Side-chain replacements in a nanobody directed at acyl-protein thioesterase 1

A phenylalanine on a loop marked the site examined on acyl-protein thioesterase 1 from Fibularhizoctonia psychrophila, a surface that also included methionines, an arginine and a lysine. All structures were computer models, and the effects on binding were predicted from them rather than measured.

Target sequence: MEAVSKHSATIVFVHGLGDSGFGMKHIAETFQANPALKHIKWVLPHAPGRAVTANRGKAMPAWFDVVEFGSTDKEDETGMLETVSYLNGLIEKEVGAGVPPERVVLGGFSQGGAMTLLTGLTNERRLGGLVVLSGRLPLLNKFKSVTAPHSARMPIFWGHGTSDAMITYQRADESVDFLTKELGFSRSAGAVTGLEFHPYAHMGHSTSPQELTDLAAWLKRVVPDARASCDAIQLDPRTDDWLR

Starting nanobody sequence: QVQLQESGGGLVQAGGSLRLSCAASGGTSSILAMGWFRQAPGKEREFVAASDWNKDKTYYADSVRGRFTISRDNAKNTVYLEMNSLKPEDTAVYYCAASKYLLEDSPGEEEYDFWGQGTQVTVSS

The predicted pose of the binder on its target:
Amino acid sequence: MEAVSKHSATIVFVHGLGDSGFGMKHIAETFQANPALKHIKWVLPHAPGRAVTANRGKAMPAWFDVVEFGSTDKEDETGMLETVSYLNGLIEKEVGAGVPPERVVLGGFSQGGAMTLLTGLTNERRLGGLVVLSGRLPLLNKFKSVTAPHSARMPIFWGHGTSDAMITYQRADESVDFLTKELGFSRSAGAVTGLEFHPYAHMGHSTSPQELTDLAAWLKRVVPDARASCDAIQLDPRTDDWLR
Amino acid sequence: QVQLQESGGGLVQAGGSLRLSCAASGGTSSILAMGWFRQAPGKEREFVAASDWNKDKTYYADSVRGRFTISRDNAKNTVYLEMNSLKPEDTAVYYCAASKYLLEDSPGEEEYDFWGQGTQVTVSS
Repeated sequence: MEAVSKHSATIVFVHGLGDSGFGMKHIAETFQANPALKHIKWVLPHAPGRAVTANRGKAMPAWFDVVEFGSTDKEDETGMLETVSYLNGLIEKEVGAGVPPERVVLGGFSQGGAMTLLTGLTNERRLGGLVVLSGRLPLLNKFKSVTAPHSARMPIFWGHGTSDAMITYQRADESVDFLTKELGFSRSAGAVTGLEFHPYAHMGHSTSPQELTDLAAWLKRVVPDARASCDAIQLDPRTDDWLR
Repeated sequence: QVQLQESGGGLVQAGGSLRLSCAASGGTSSILAMGWFRQAPGKEREFVAASDWNKDKTYYADSVRGRFTISRDNAKNTVYLEMNSLKPEDTAVYYCAASKYLLEDSPGEEEYDFWGQGTQVTVSS
């Protein structure tokens, strides 16, 4: 039986347009400093450089092209699907390293939140949960036809500012309505299942201390410290057991 | 049409503090970034600080890092520049600027679409 690894859960956290995995490091460090969450490994990928049409064609880190800010009818489906393939590869790497799929969380901010939804809800594996910070549901007209069976059983944390000018609160609300009405998600609060939607008054296209506090509580529920759980379980000594 | 109005300038002694405000009006939903520039007499206008909407992303000139803080109140469509530990070389006209685009890592004047009239800051020794 092999030794239990240092971490028992993984979050893959996808940055927004024009940012980087390094730009997300401070959030990961904040959560790793929380004693209840230090069992979570953070994977912070970097988007490739892309010319962004809506931003004068300037190159910046981007998971997909933004043709027009605020538009839902001019989406870069090809770029989105390339990113889905890449993020699925990161998930499979963690699973191959011994993290059960139900202990892998996919999350993201803004553009990364959209990629979280597209990737997580089309993945054949039941992940531990999805984190959407200031995001939106991409490819709305096609989304229902591409979702995986039983995807509605994955918990979702969705945080959104009521003053967000990049992805309006109304668009977030419409995305949540689609998830509940068309994809079978149930709204919840304080549970380990369902869609937990948090509006934040006066927050723009950003995060906030309250949002990160609420996210920390959600992570404790959906991916609790497995070492504590495993240590509490009395195992039969005859077991050739590498499941600790 | 987006219009920017600065306020909060004035005379302060070295080591003191000031808070500049910039209120935006007209078409503010198109603004994706805001920032501050300054121009001392006889010098080119130089970058001071900027905030874009990409999740708490802020930029500072090296000369003000650690002393100045940029922030925004979305409910009031207002951006602020908290200026602490002021020095005589901070004396300038301070201009608010706004962009319809996300900023690059080293934002220049060409990235900004709208400009205020400026507010004078004078730091006496």

Residues were numbered sequentially along each chain, without an antibody numbering scheme. Initially, binder L32 (CDR1) and L102 (CDR3) lay against that phenylalanine, target F69. CDR2 met target L17, F109, M166 and H205, and acidic CDR3 residues paired with target R56 and K58. Each variant was made from and compared with the reference, meaning the best design up to that point.

(1) Set against the starting design, W53F was predicted to bind far better. The smaller CDR2 ring rested on target A165, whereas tryptophan had rested on M166, and binder E110 lost a backbone hydrogen bond to target R56. Phenylalanine may have fitted this loop more easily. The variant became the reference.

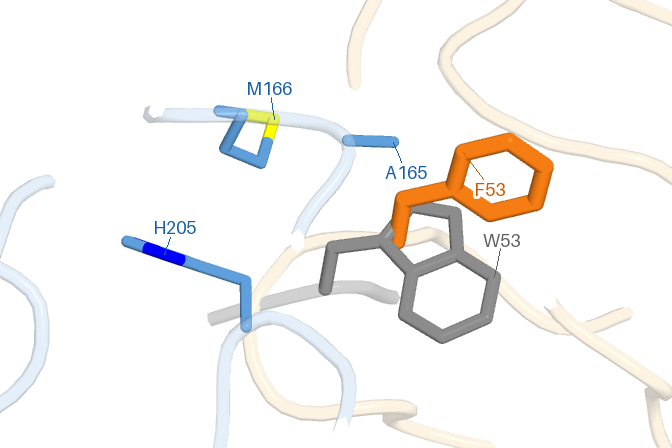
W53F, with the old side chain in gray, the new one in orange, and target A165, M166 and H205 in blue. Each close-up shows one of several predicted models, with close polar atoms joined by dashes; the text follows the consensus of the predictions, so the two can differ.

(2) For N54S, the computed change in binding was a large decrease. In CDR2, asparagine had hydrogen-bonded to the backbone of target L17; the shorter serine touched target M166 instead. Binder K55 also lost its salt bridge to target D19, its packing on F109 and its backbone hydrogen bond with H205. New packing elsewhere apparently did not compensate, and the reference was retained.

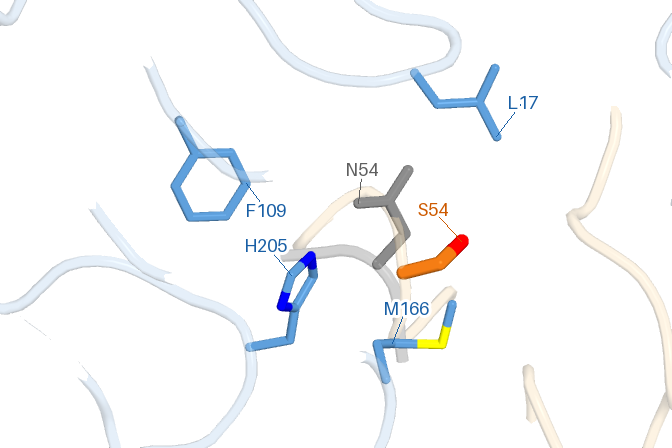
N54S beside target L17, F109, M166 and H205.

(3) In predicted binding, F53Y/N54Y/K57R/P107S was greatly impaired. Binder Y53 reached target M166 as well as A165. Binder Y54 hydrogen-bonded to the backbone of target G16 and L17 and lay against G16, F109, M166 and H205. Binder R57 only grazed target G18, and position 107 still made no lasting contact. The added contacts did not explain the decline, and the variant was dropped.

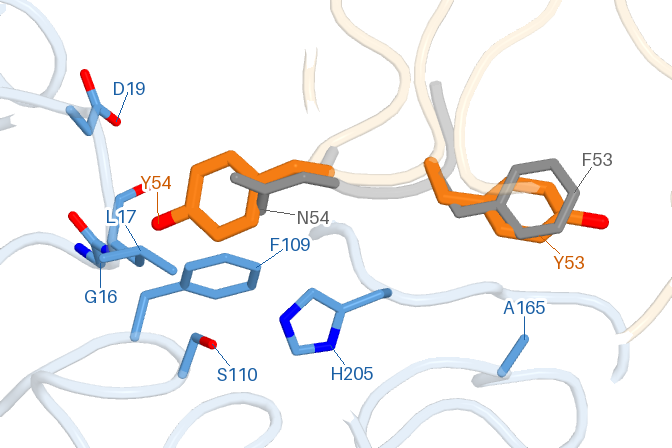
N54Y and F53Y among target residues including G16, L17, F109, A165 and H205.

(4) For L32D/N54F/E104D/D113N, the modelled verdict was strongly unfavorable. The binder could not be placed reliably, so its new contacts were unknown. A charge where binder L32 had met target F69 may have been costly, as may shortening binder E104, which had paired with target K58. No single cause was isolated, and the reference stood.

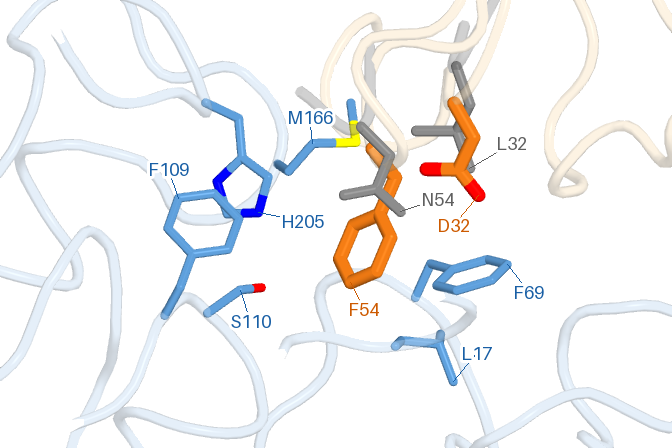
N54F and L32D with target L17, F69, F109 and M166 among the residues drawn.

(5) Compared with the reference, K55V/D56L/L102T/D113E was predicted to be far inferior. No dependable binding geometry emerged. Valine could not supply the salt bridge from binder K55 to target D19, and threonine offered less nonpolar surface than binder L102 had laid on target F69 and M166. Either might have contributed, and none of the replacements was kept.

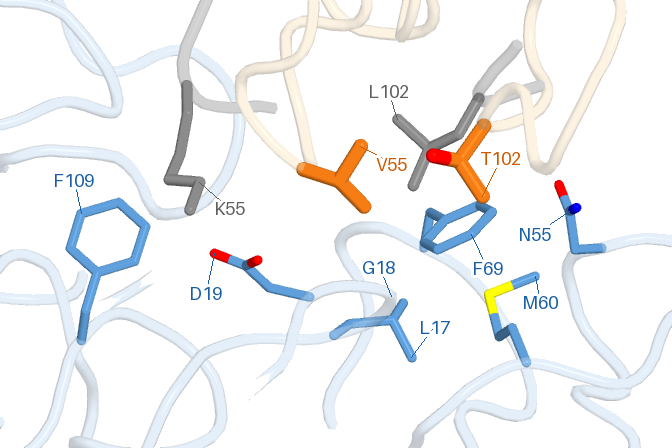
L102T and K55V with target residues including D19, N55, F69 and F109.

(6) The computed change for S30L/L32I/N54S/P107S was an increase in binding. In CDR1, S30 had made no stable contact and L32 had touched only target F69; now L30 and I32 both covered target F69 and M166. Binder S54 traded the bond to target L17 for contact with M166, while binder S107 stayed unengaged. The nanobody shifted, its K55 losing target D19, F109 and H205 as its D56 gained a hydrogen bond to the backbone of target G204. Since N54S alone had been harmful, the broader hydrophobic contact plausibly offset or altered its effect, although no replacement could be credited individually. All four were carried into the new reference.

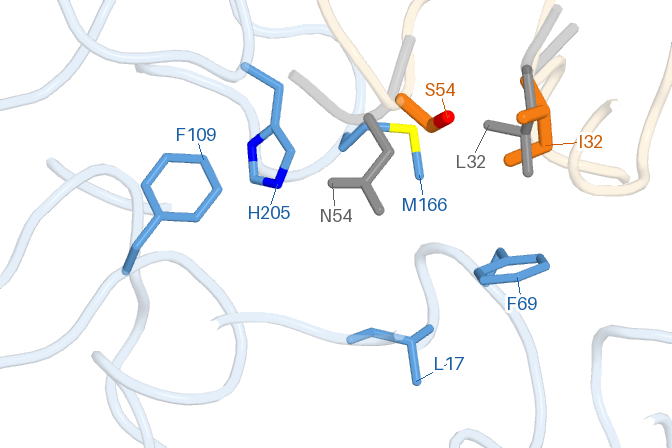
L32I and N54S near target L17, F69, F109, M166 and H205.

(7) Predicted binding of L30Y/I32V/Y101D/D113N was severely impaired. Its position on the target was uncertain. The replacements reshaped the CDR1 pair on target F69 and M166, removed the CDR3 ring lying on target A54, N55 and R56, and neutralized binder D113, a salt-bridge partner of target R56. Their effects could not be separated, and the reference was kept.

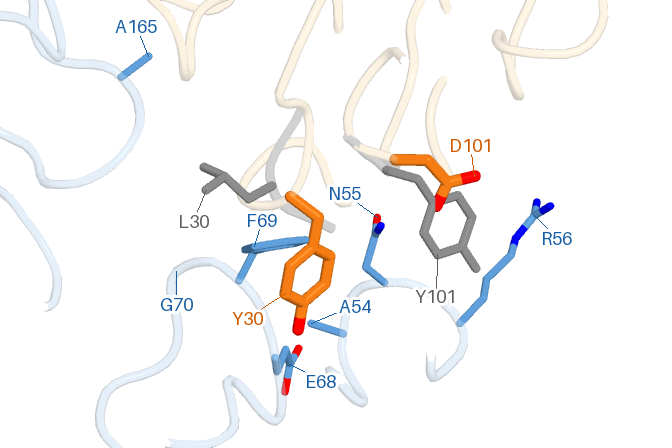
L30Y and Y101D superimposed on the earlier pose, with target residues including A54, N55, R56 and F69.

(8) The prediction for E104S was strongly unfavorable. The CDR3 glutamate had formed a salt bridge with target K58, which the short, neutral serine scarcely reached. The binder moved, gaining a salt bridge from its K57 to target D19 but losing contacts made by its F53, S54 and D56. The original charge pair probably helped hold the orientation, and E104 was retained.

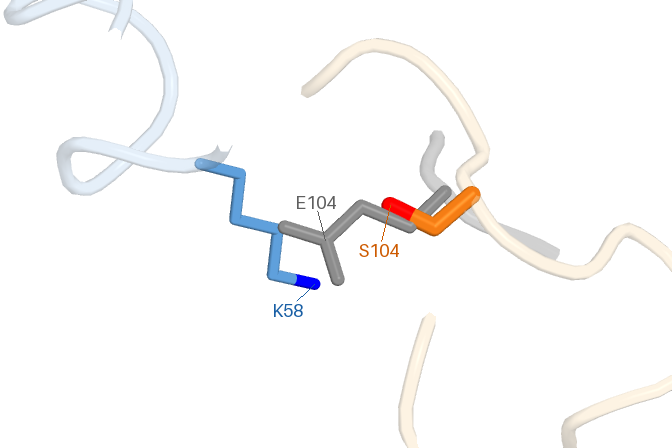
E104S and target K58, with the old binder superimposed on the new pose.

(9) Against the reference, S54G was computed to bind less well. Serine had rested on target M166, whereas glycine only brushed M166 and H205. The binder again shifted and paired its K57 with target D19, while its F53 left target A165 and its D56 left target G204. A small side chain may have steadied CDR2 in this arrangement, and S54 was kept.

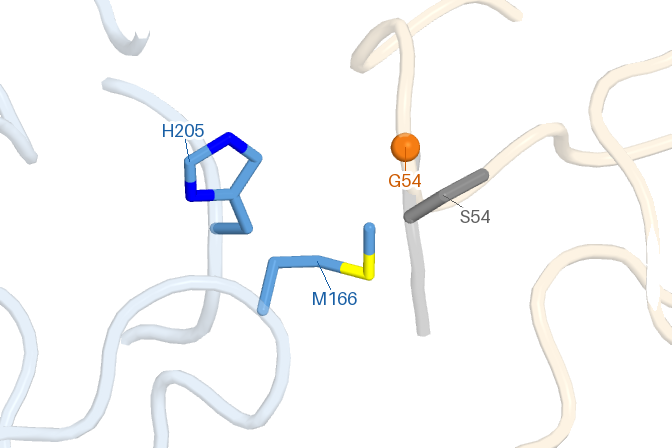
S54G beside target M166 and H205.

(10) For K100N, essentially no change in binding was predicted. Lysine and asparagine alike made only marginal contact with target F69, suggesting that this CDR3 side chain contributed little. The reference kept K100.

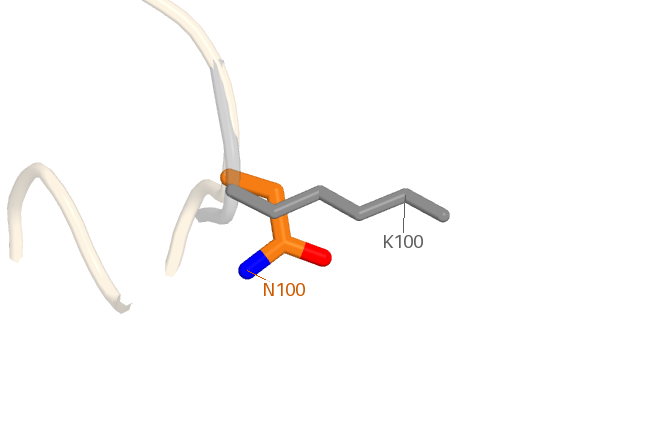
K100N, with no target residue near enough to be drawn.

(11) In modelled binding, L30A/S54T/Y101P/L102T was greatly weakened. No reliable complex was obtained. Alanine shortened a side chain that had covered target F69 and M166, while proline and threonine replaced the CDR3 pair spanning target A54, N55, R56, M60 and F69. Lost packing was a likely cause, and the variant was discarded.

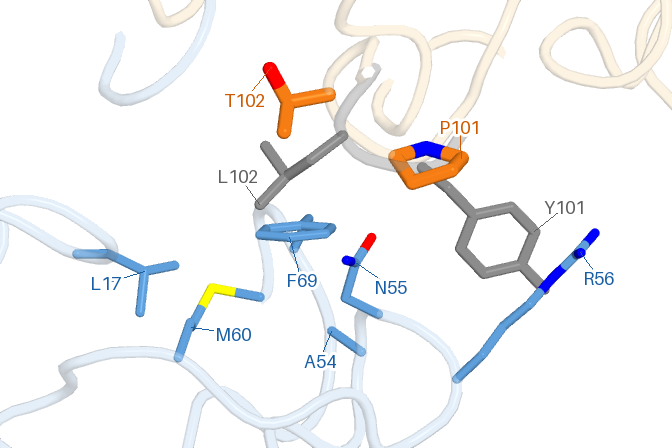
L102T and Y101P overlaid on the earlier pose, with target residues including N55, R56, M60 and F69.

(12) For I32G/Y101R/L102N/E104F, the computed verdict was highly unfavorable. The models did not settle on a placement. Hydrophobic or aromatic binder residues had given way to glycine or polar ones, and the salt bridge to target K58 was no longer possible. Arginine near target R56 might also have been repelled. The reference was unchanged.

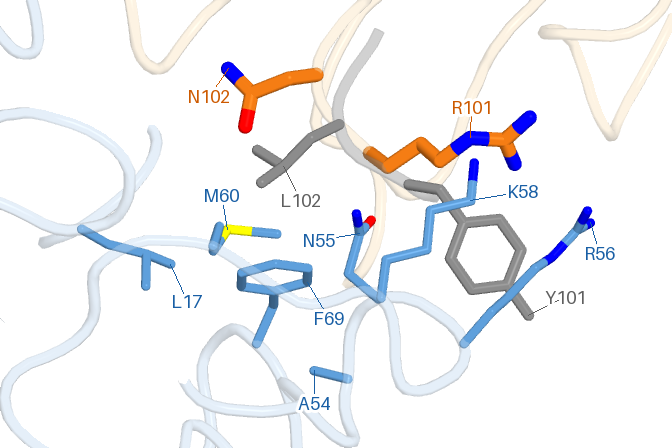
L102N and Y101R overlaid on the earlier pose, with target residues including R56, K58, M60 and F69.

(13) Relative to the reference, F53M/D56E/Y101V/L102P was predicted to bind far more weakly. Its contacts could not be assigned with confidence. Binder D56 had hydrogen-bonded to target G204 and S206, a fit that a longer acid might disturb. Proline might have distorted the backbone through which binder L102 bonded to target N55. The variant was not carried forward.

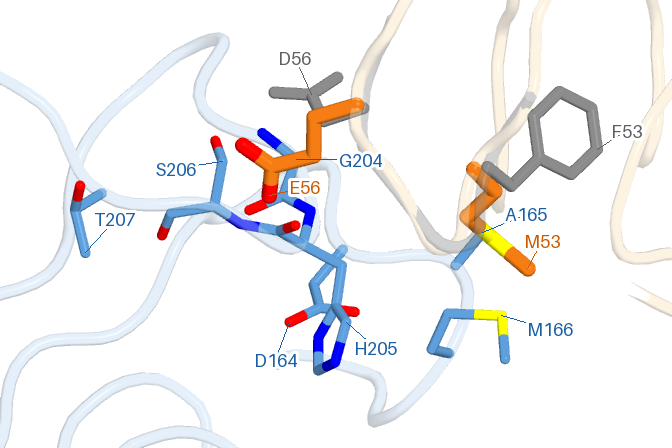
D56E and F53M placed on the earlier pose, with target residues including A165, M166, G204 and S206.

(14) For L102T alone, the computed change was a large decrease in binding. Leucine had nestled against target N55, M60 and F69, and with threonine no trustworthy pose remained. A shorter, more polar side chain probably could not fill this largely nonpolar space, which may also have affected variants 5 and 11. L102 was retained.

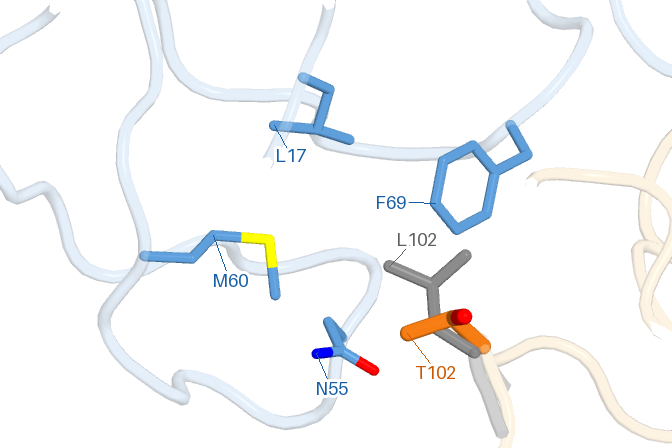
L102T with target L17, N55, M60 and F69.

(15) Predicted binding of Y101L was greatly impaired. Tyrosine had extended across target A54, N55 and R56, whereas leucine reached only R56. A broad, flat ring appeared to suit this loop in a way that hydrophobicity alone did not. Y101 was retained.

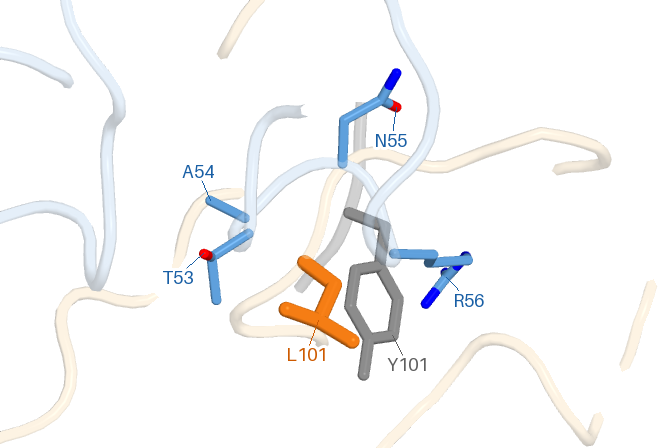
Y101L beside target T53, A54, N55 and R56.

The best design was variant 6, which carried S30L/L32I/W53F/N54S/P107S relative to the start. It was predicted to bind far better than the starting nanobody, with a confidently modelled interface.

Final sequence: QVQLQESGGGLVQAGGSLRLSCAASGGTSLIIAMGWFRQAPGKEREFVAASDFSKDKTYYADSVRGRFTISRDNAKNTVYLEMNSLKPEDTAVYYCAASKYLLEDSSGEEEYDFWGQGTQVTVSS

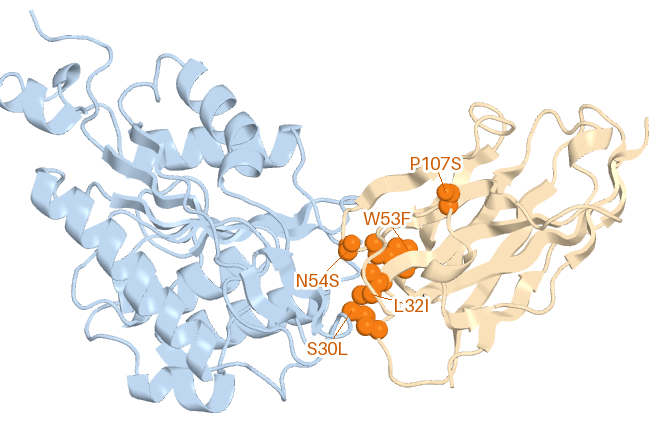
The final complex, with the target in pale blue, the binder in pale orange and the side chains that differ from the start as orange spheres.

Overall, the predictions favored aliphatic side chains around target F69: binder L30 and I32, which also covered target M166, and binder L102, which also met target N55 and M60. They favored an aromatic ring at binder position 101 along target A54 to R56, and glutamate at 104 opposite target K58. Binder D113 paired with target R56 but was never tested alone.

In CDR2, the preferred arrangement placed phenylalanine rather than tryptophan at 53 on target A165, serine at 54 on target M166, and aspartate at 56 against target G204 and S206. That serine was favored only alongside its accompanying replacements. Framework R72 and N74, which were never varied, added hydrogen bonds to the target loop at T162 and S163. The predictions argued against threonine at binder position 102, loss of the ring at 101, loss of the acid at 104 and glycine at 54.